Designing a minibinder for a Rhodobacterales sulfotransferase family protein

Target sequence: MMILKEQKLVFIKTKKTAGSSIEIALGQLLKPGDFASPLTNDEERLRRGKRKIVLNSVKLLRERGGGKVRVRDPHAGFEVVKRYLPDIAEDCTSFCVERNPWDKAVSAFYFWMHQRKLEITNPTDQFAGFCRAQVRYFSSFGQYSENGEVVVDKVLQYDNLRTEFDDFMKEMGVEAVSLDSVRAKSGIRKSKRFELFYGDDWSFETVDQVAKVFRREIDVFGYDIPRA

Starting binder, 84 residues: MKLDDELKRELLDQFSGNPEAEKQIEELSDLFDELGKYDPSSPKGKELEDDIEAVMNQLYAKHSELFPDKADEFEEIYEKIIDR

A model of the two together, with the target as the first chain:
């Protein structure tokens, strides 16, 4: 999460949507009195000189939350802004990124396996197991919605993120920031290998398993299976 | 003042042998050892406490990406280390 007072921006970091790239790019604009959730060690090295702002942000939420909020959660939702940070976010435009859920689920699976040093030997069966037990942890709908309704001002689409982000920054009058200038964790290359996870005719159970977990995102944004 | 050996082991277990996290956990242990040489209210003691919190916050961010299914477990470990 980031709140940039001068730019009048609130960024809500959704899962598997290149949110760290956005936070690194916007990190150059951080000033005292802004809010920034912590990043990993490697990511914080890309926004040097901002450590005090990050520490003060965590301290501020700890003081205001009284133990009722995960003050360090990089995926804190818009409800945290409204409840604990309304003064800092005054007159701000809020935004996040969202992603086709079948694409997100595959990205999350590769990430999950890689980070646990698990070898992908049977991607069809291993992905099916992941969808049954873990894929629900990658839903971000609750971060930017209330009672099934989107409550942030703008939701950018991951599939065209560079263009949508640059256009949105221009709309907001934030001209010195582009995703091209920031190297972030590269996502797993979009692959013709959807066939291994969903079948070449999209008939595997995993299609419906993902749809059930991400039904709200599908309904709100009109997502469909990403046919070639 | 030292990082409790059981808390250090719990941290290591939470990251399933992630080499970058293990390196940061050793850095954390070294910061606690160094803090033990100073009055916590001194300028150096306060600086070291800020360094400890920064490392713990970076570990928290890494854990949130790696193990979103274990967030409640890690929150408890974090509070034991920072708020003790």
């Amino acid at each position: 999460m980031m709140i940039l007072k001068e730019q009048k921006l609130v960024f809500i970091k959704t899962k598997k949507t290149a949110g760290s790239s956005i936070e690194i790019a916007l990190g150059q604009l951080l000033k005292p009195g802004d809010f920034a959730s912590p990043l990993t060690n490697d990511e914080e090295r890309l926004r040097r000189g901002k450590r005090k702002i990050v520490l003060n942000s965590v301290k501020l939420l700890r003081e205001r939350g009284g133990g009722k909020v995960r003050v360090r959660d990089p995926h804190a939702g818009f409800e945290v802004v409204k409840r604990y940070l309304p003064d800092i976010a005054e007159d701000c435009t809020s935004f996040c990124v969202e992603r086709n859920p079948w694409d997100k689920a595959v990205s999350a699976f590769y990430f999950w396996m890689h980070q646990r040093k698990l070898e992908i030997t049977n991607p069809t069966d291993q992905f099916a197991g992941f969808c049954r037990a873990q894929v629900r942890y990658f839903s971000s709908f609750g971060q930017y919605s209330e009672n099934g309704e989107v409550v942030v001002d703008k939701v950018l689409q991951y599939d065209n993120l560079r263009t949508e982000f640059d256009d949105f920054m221009k709309e907001m009058g934030v001209e010195a920031v582009s995703l091209d200038s920031v190297r972030a964790k590269s996502g797993i290359r979009k692959s013709k290998r959807f066939e291994l996870f969903y079948g070449d005719d999209w008939s595997f159970e995993t299609v419906d398993q993902v749809a059930k977990v991400f039904r709200r995102e599908i309904d709100v944004f009109g997502y469909d299976i990403p046919r070639a | 003042m030292k990082l409790d050996d059981e808390l250090k082991r719990e941290l290591l277990d939470q990251f399933s042998g992630n080499p970058e996290a293990e390196k940061q956990i050793e850095e954390l242990s070294d910061l606690f050892d160094e803090l033990g040489k100073y009055d916590p209210s001194s300028p150096k003691g306060k600086e070291l406490e800020d360094d400890i919190e920064a490392v713990m916050n970076q570990l928290y961010a890494k854990h949130s990406e790696l193990f979103p299914d274990k967030a409640d477990e890690f929150e408890e470990i974090y509070e034991k280390i920072i708020d003790r």

The site on the target is rich in arginine (R51, R62, R70, R72, R116). It also includes a stretch from P38 to N41, a loop bearing P74 and H75, and the aromatic residues F111, W112 and Y137. The binder meets it mainly with its third and fourth helices and the loop between them.

All structures and outcomes here are computed predictions, never measurements. Each round mutates the reference, the best binder so far.

1. Binder Q58 lies against target T40 and N41, Y60 against target R72, and P68 against target W112 and Y137. What do Q58->R, Y60->A and P68->Y do to binding? They are predicted to impair it severely. No reliable pose emerges, so the new contacts are unknown. Removing the ring beside the arginine or crowding the loop could be responsible.

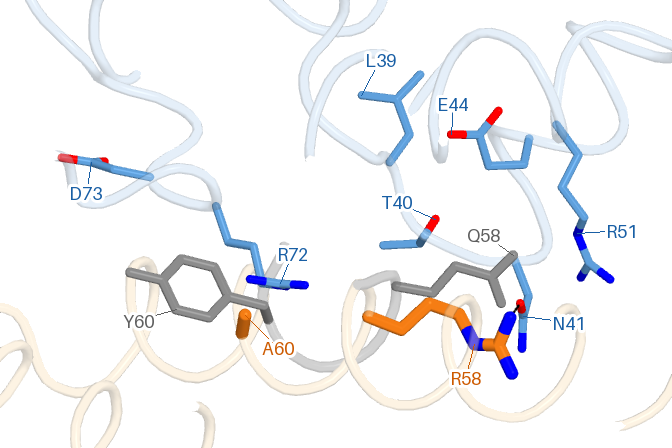
Q58->R and Y60->A near target T40, N41 and R72, with old side chains gray, new ones orange and target residues blue. Only one of the repeated predictions is pictured each time, with dashes for its possible hydrogen bonds; a bond that most other predictions lack is treated as absent in the text.

2. Binder L66 rests on target F111 and Q115 and makes a backbone hydrogen bond to target R116, while Y60 touches target R72. Could Y60->N with L66->P give a tighter hold? No, the modelled hold is far looser, and the binder's placement becomes uncertain. Proline may distort the end of helix 3, and asparagine offers much less surface than tyrosine.

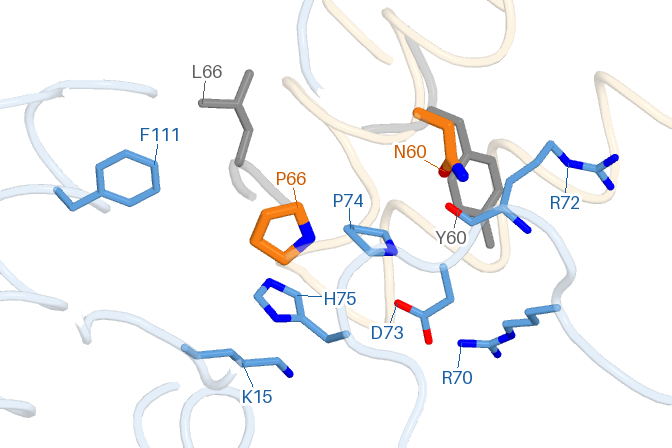
L66->P and Y60->N, laid onto the reference pose, near target R72, P74 and F111.

3. Binder F67 leans on target R116, and D72 forms a salt bridge with target R70. Do F67->Q and D72->Q raise binding? They don't; predicted binding falls sharply, with no trustworthy pose. Each mutation removes a natural partner for arginine, an aromatic face or a negative charge, and either loss might matter.

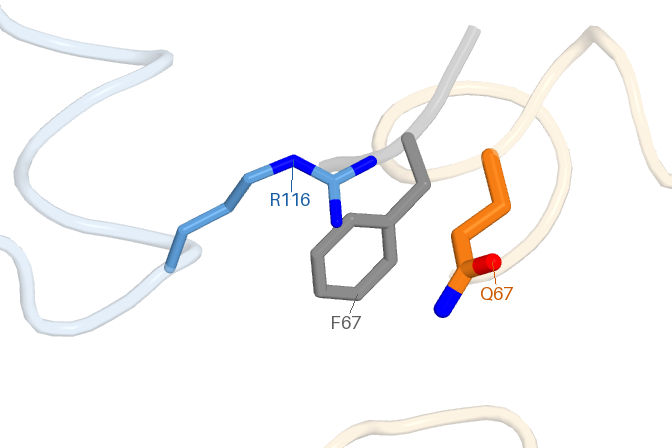
F67->Q beside target R116.

4. Binder E53 touches target L55 and pairs with target R62, while N57 sits on target P38. Are E53->F and N57->Q gain-of-affinity substitutions? No, they reduce computed affinity. The binder adopts a different pose, with F53 against target E44, R51, V54 and L55, and Q57 against target P38 and E44. The new packing apparently fails to repay the lost salt bridge.

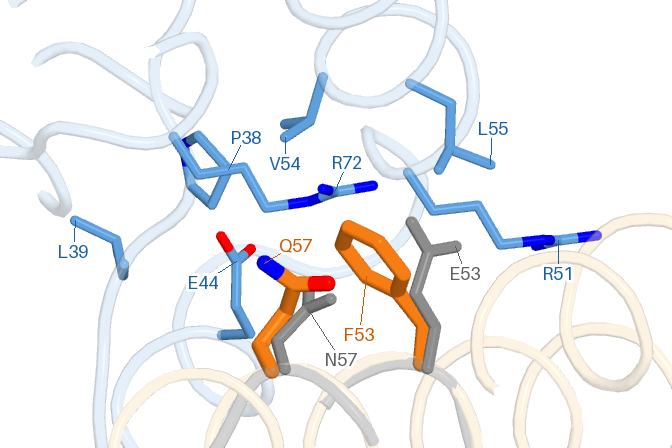
E53->F and N57->Q near target P38, E44, R51 and L55, with the old binder laid onto the new pose.

5. Binder Q24 contacts target N41, S64 nestles against target P74, and E79 pairs with target R72. Do Q24->K, S64->P and E79->G favour or disfavour binding? The prediction strongly disfavours it and yields no dependable pose. Proline and glycine both tend to destabilize helices, and the mutations also make the binder more positive opposite a positive site.

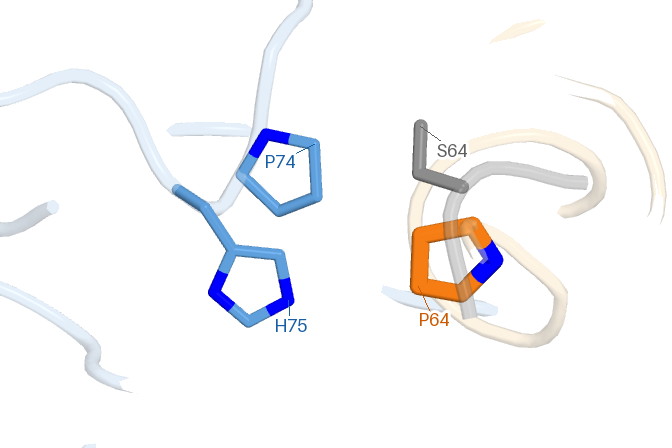
S64->P, laid onto the reference pose, beside target P74 and H75.

6. Binder E65 makes a salt bridge to target K13, hydrogen bonds to H75 and touches F111. Binder L66 rests on target F111 and Q115, and E75 pairs with target R72. Do E65->D, L66->M and E75->F leave binding better or worse than the reference? Much worse, by prediction. D65 keeps only target F111, M66 loses that ring, and F75 lies on target V69 and R70 without a salt bridge. The vanished polar links are a likely cause.

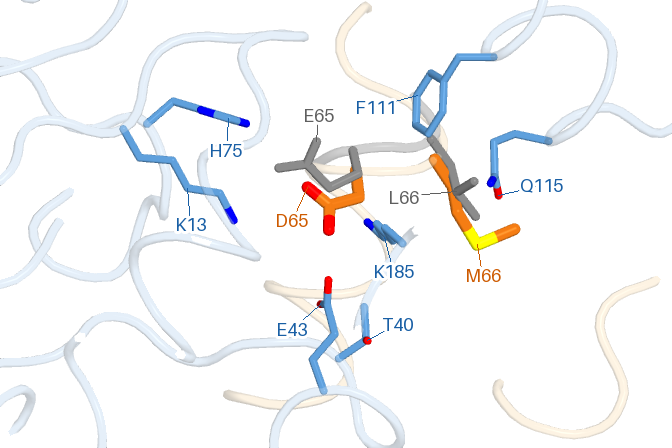
E65->D and L66->M near target K13, H75, F111 and Q115.

7. Binder D51 pairs with target R51, and A61 fits against target L39 and T40. What do D51->M and A61->S do to binding? They are expected to impair it. M51 only grazes the arginine. S61 hydrogen bonds to the backbone of target P38 but leaves T40, and neighbouring contacts shift. The new bond seems not to offset the missing charge pair and altered packing.

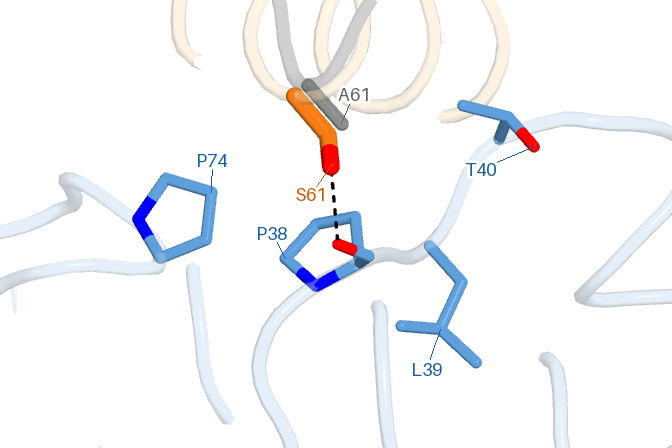
A61->S beside target P38, L39 and T40.

8. Binder K62 hardly reaches target T40, while L66 contacts target F111, Q115 and R116. Could K62->Y and L66->V give a tighter hold? Yes, the predicted hold is tighter, and this design becomes the reference. Y62 lies against target T40 and hydrogen bonds to Q115, while V66 preserves the leucine's contacts. Binder E75 also settles against target R70. Tyrosine plausibly fills an underused space, though neither mutation is tried alone.

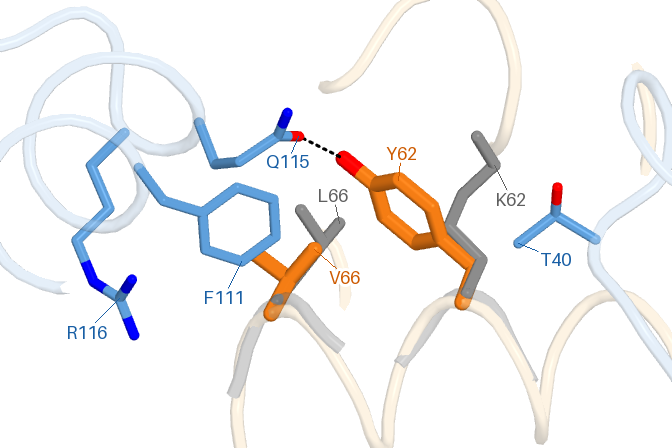
L66->V and K62->Y near target T40, F111, Q115 and R116.

9. Binder P19 and I82 just brush target K117 and R62, respectively, and Q58 lies on target T40 and N41. Do P19->V, Q58->R and I82->V raise binding? They don't; modelled binding is flat, and the reference stays. R58 adds a contact with target E44 and a hydrogen bond to N41, while both valines remain peripheral. The contacts don't explain why nothing is gained. The tolerance of R58 here does suggest that round 1 suffers mainly from its other mutations.

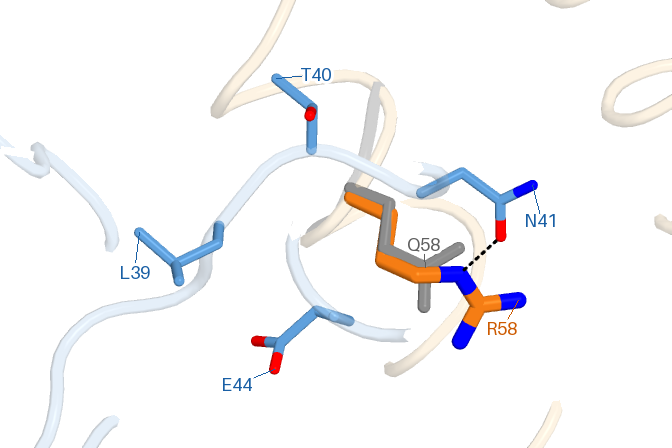
Q58->R near target T40, N41 and E44.

10. Binder S64 touches target P74, and E65 engages target K13, H75 and F111. Are S64->K and E65->D gain-of-affinity substitutions? No, predicted affinity drops. K64 gains a salt bridge with target D73 but sits close to the positive R70. D65 keeps target H75 and F111 yet misses K13, as in round 6. Repulsion and the shorter reach of aspartate may both contribute.

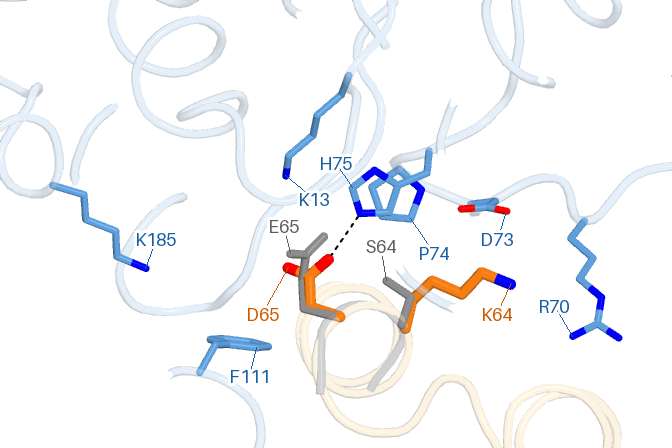
E65->D and S64->K near target K13, R70, D73 and H75.

11. Binder Q58 contacts target T40 and N41, A61 sits against target P38, L39 and T40, and S64 meets target P74. Do Q58->N, A61->L and S64->D favour or disfavour binding? They heavily disfavour it in the model, which finds no convincing pose. Leucine may be too bulky for the alanine's space, and aspartate may be repelled by nearby target D73.

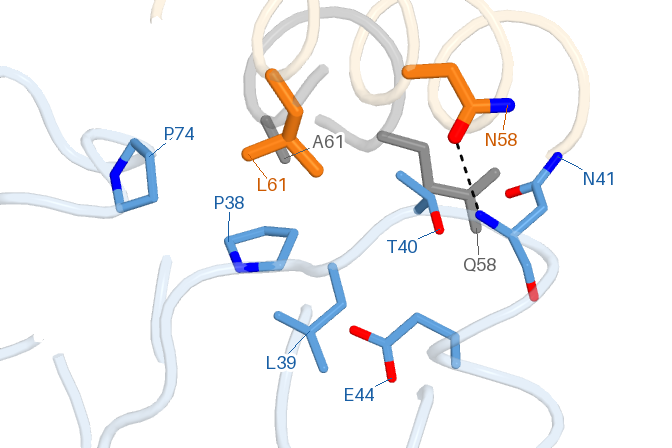
A61->L and Q58->N near target P38, L39, T40 and N41.

12. Binder S16 and R84 have no lasting target contact, while D69 now pairs with target R116 and touches W112 and Y137. Do S16->E, D69->E and R84->V leave binding better or worse than the reference? Better, as computed, and all three are carried forward. E69 retains target R116 and Y137, E16 lightly touches R116, and V84 stays clear. Binder Y78 gains a hydrogen bond to target R72, and E20 no longer sits close to the like charge of target D42. A more negative binder may suit this site, but no single mutation can take the credit.

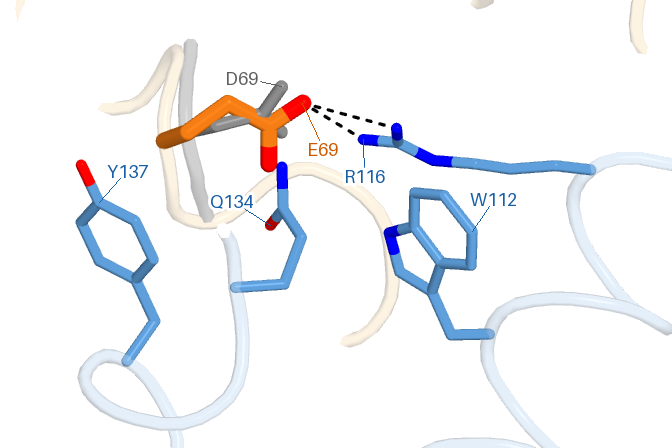
D69->E near target W112, R116 and Y137.

13. Binder Y62 covers target T40 and hydrogen bonds to Q115, while E75 touches target R70 and pairs with R72. What do Y62->K and E75->Y do to binding? They are predicted to impair it greatly. K62 keeps the hydrogen bond but loses the ring's packing, and Y75 keeps only target R70. The result echoes rounds 6 and 8, suggesting that the acid at 75 and the ring at 62 both help.

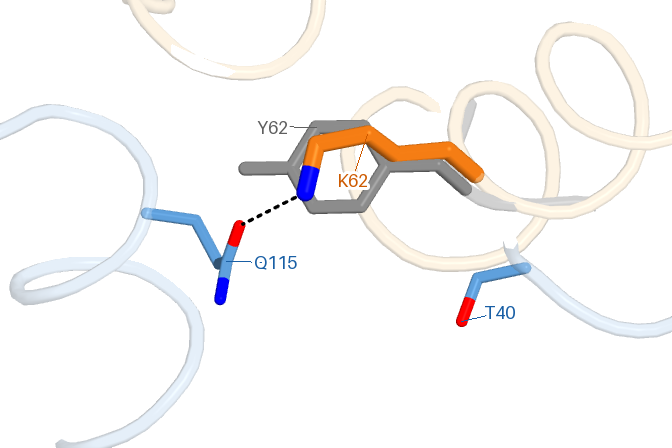
Y62->K beside target T40 and Q115.

14. Binder E20 pairs with target K117, and P68 rests on target Y137. Could E20->D and P68->A give a tighter hold? No, the expected hold stays similar, and neither is kept. D20 scarcely reaches the lysine, while A68 still touches the tyrosine. That outlying salt bridge seems dispensable, and a small side chain appears sufficient at 68.

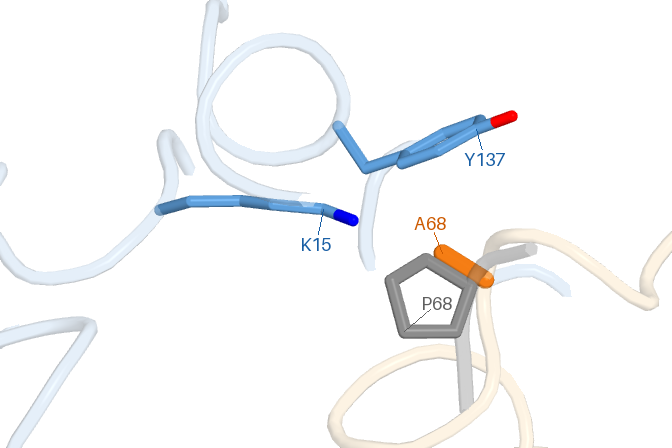
P68->A near target K15 and Y137.

15. Binder D51 and E69 pair with target R51 and R116, respectively, and Y60 spans target R72, D73 and P74. Do D51->E, Y60->L and E69->D raise binding? They don't; they lower it in the prediction. Both acids lose their salt bridges, and L60 keeps only target R72. New bridges from binder E16 to target R116 and binder D50 to target K59 apparently don't compensate. Since D69 pairs with R116 in an earlier reference, its reach probably depends on its surroundings.

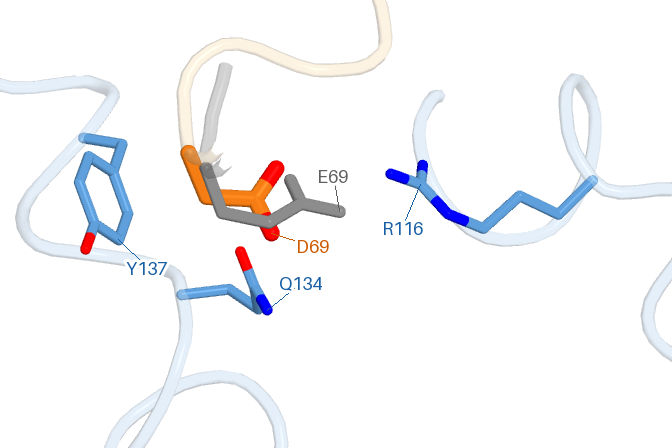
E69->D near target R116, Q134 and Y137.

The best design comes from round 12 and carries S16->E, K62->Y, L66->V, D69->E and R84->V. Its interface is modelled with confidence, and it is predicted to bind far better than the start.

Final binder: MKLDDELKRELLDQFEGNPEAEKQIEELSDLFDELGKYDPSSPKGKELEDDIEAVMNQLYAYHSEVFPEKADEFEEIYEKIIDV

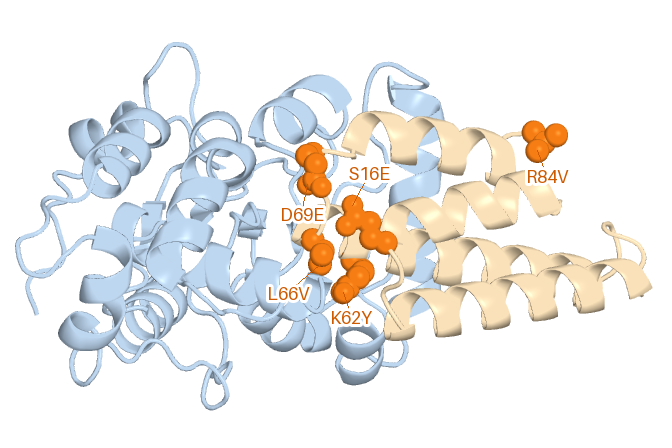
The final complex, with the target pale blue, the binder pale orange and side chains that differ from the start as orange spheres.

What does this target want? Because mutations come in groups, each preference is an inference. The predictions favour acids facing the target's arginines: binder D51 to R51, E53 to R62, E69 to R116, D72 to R70 and E75 to R72. Length seems to matter too, with aspartate preferred at 51 and glutamate at 65, beside target H75 and F111.

They also favour aromatic rings at binder 60, against target R72 to P74, at 62, between target T40 and Q115, and at 67, on target R116. Small side chains suit binder 61 and 64, valine suits 66, and proline or alanine serves at 68. The predictions argue against proline within helix 3, bulk at 61, charge at 64, and trading a paired acid for a hydrophobic or aromatic side chain.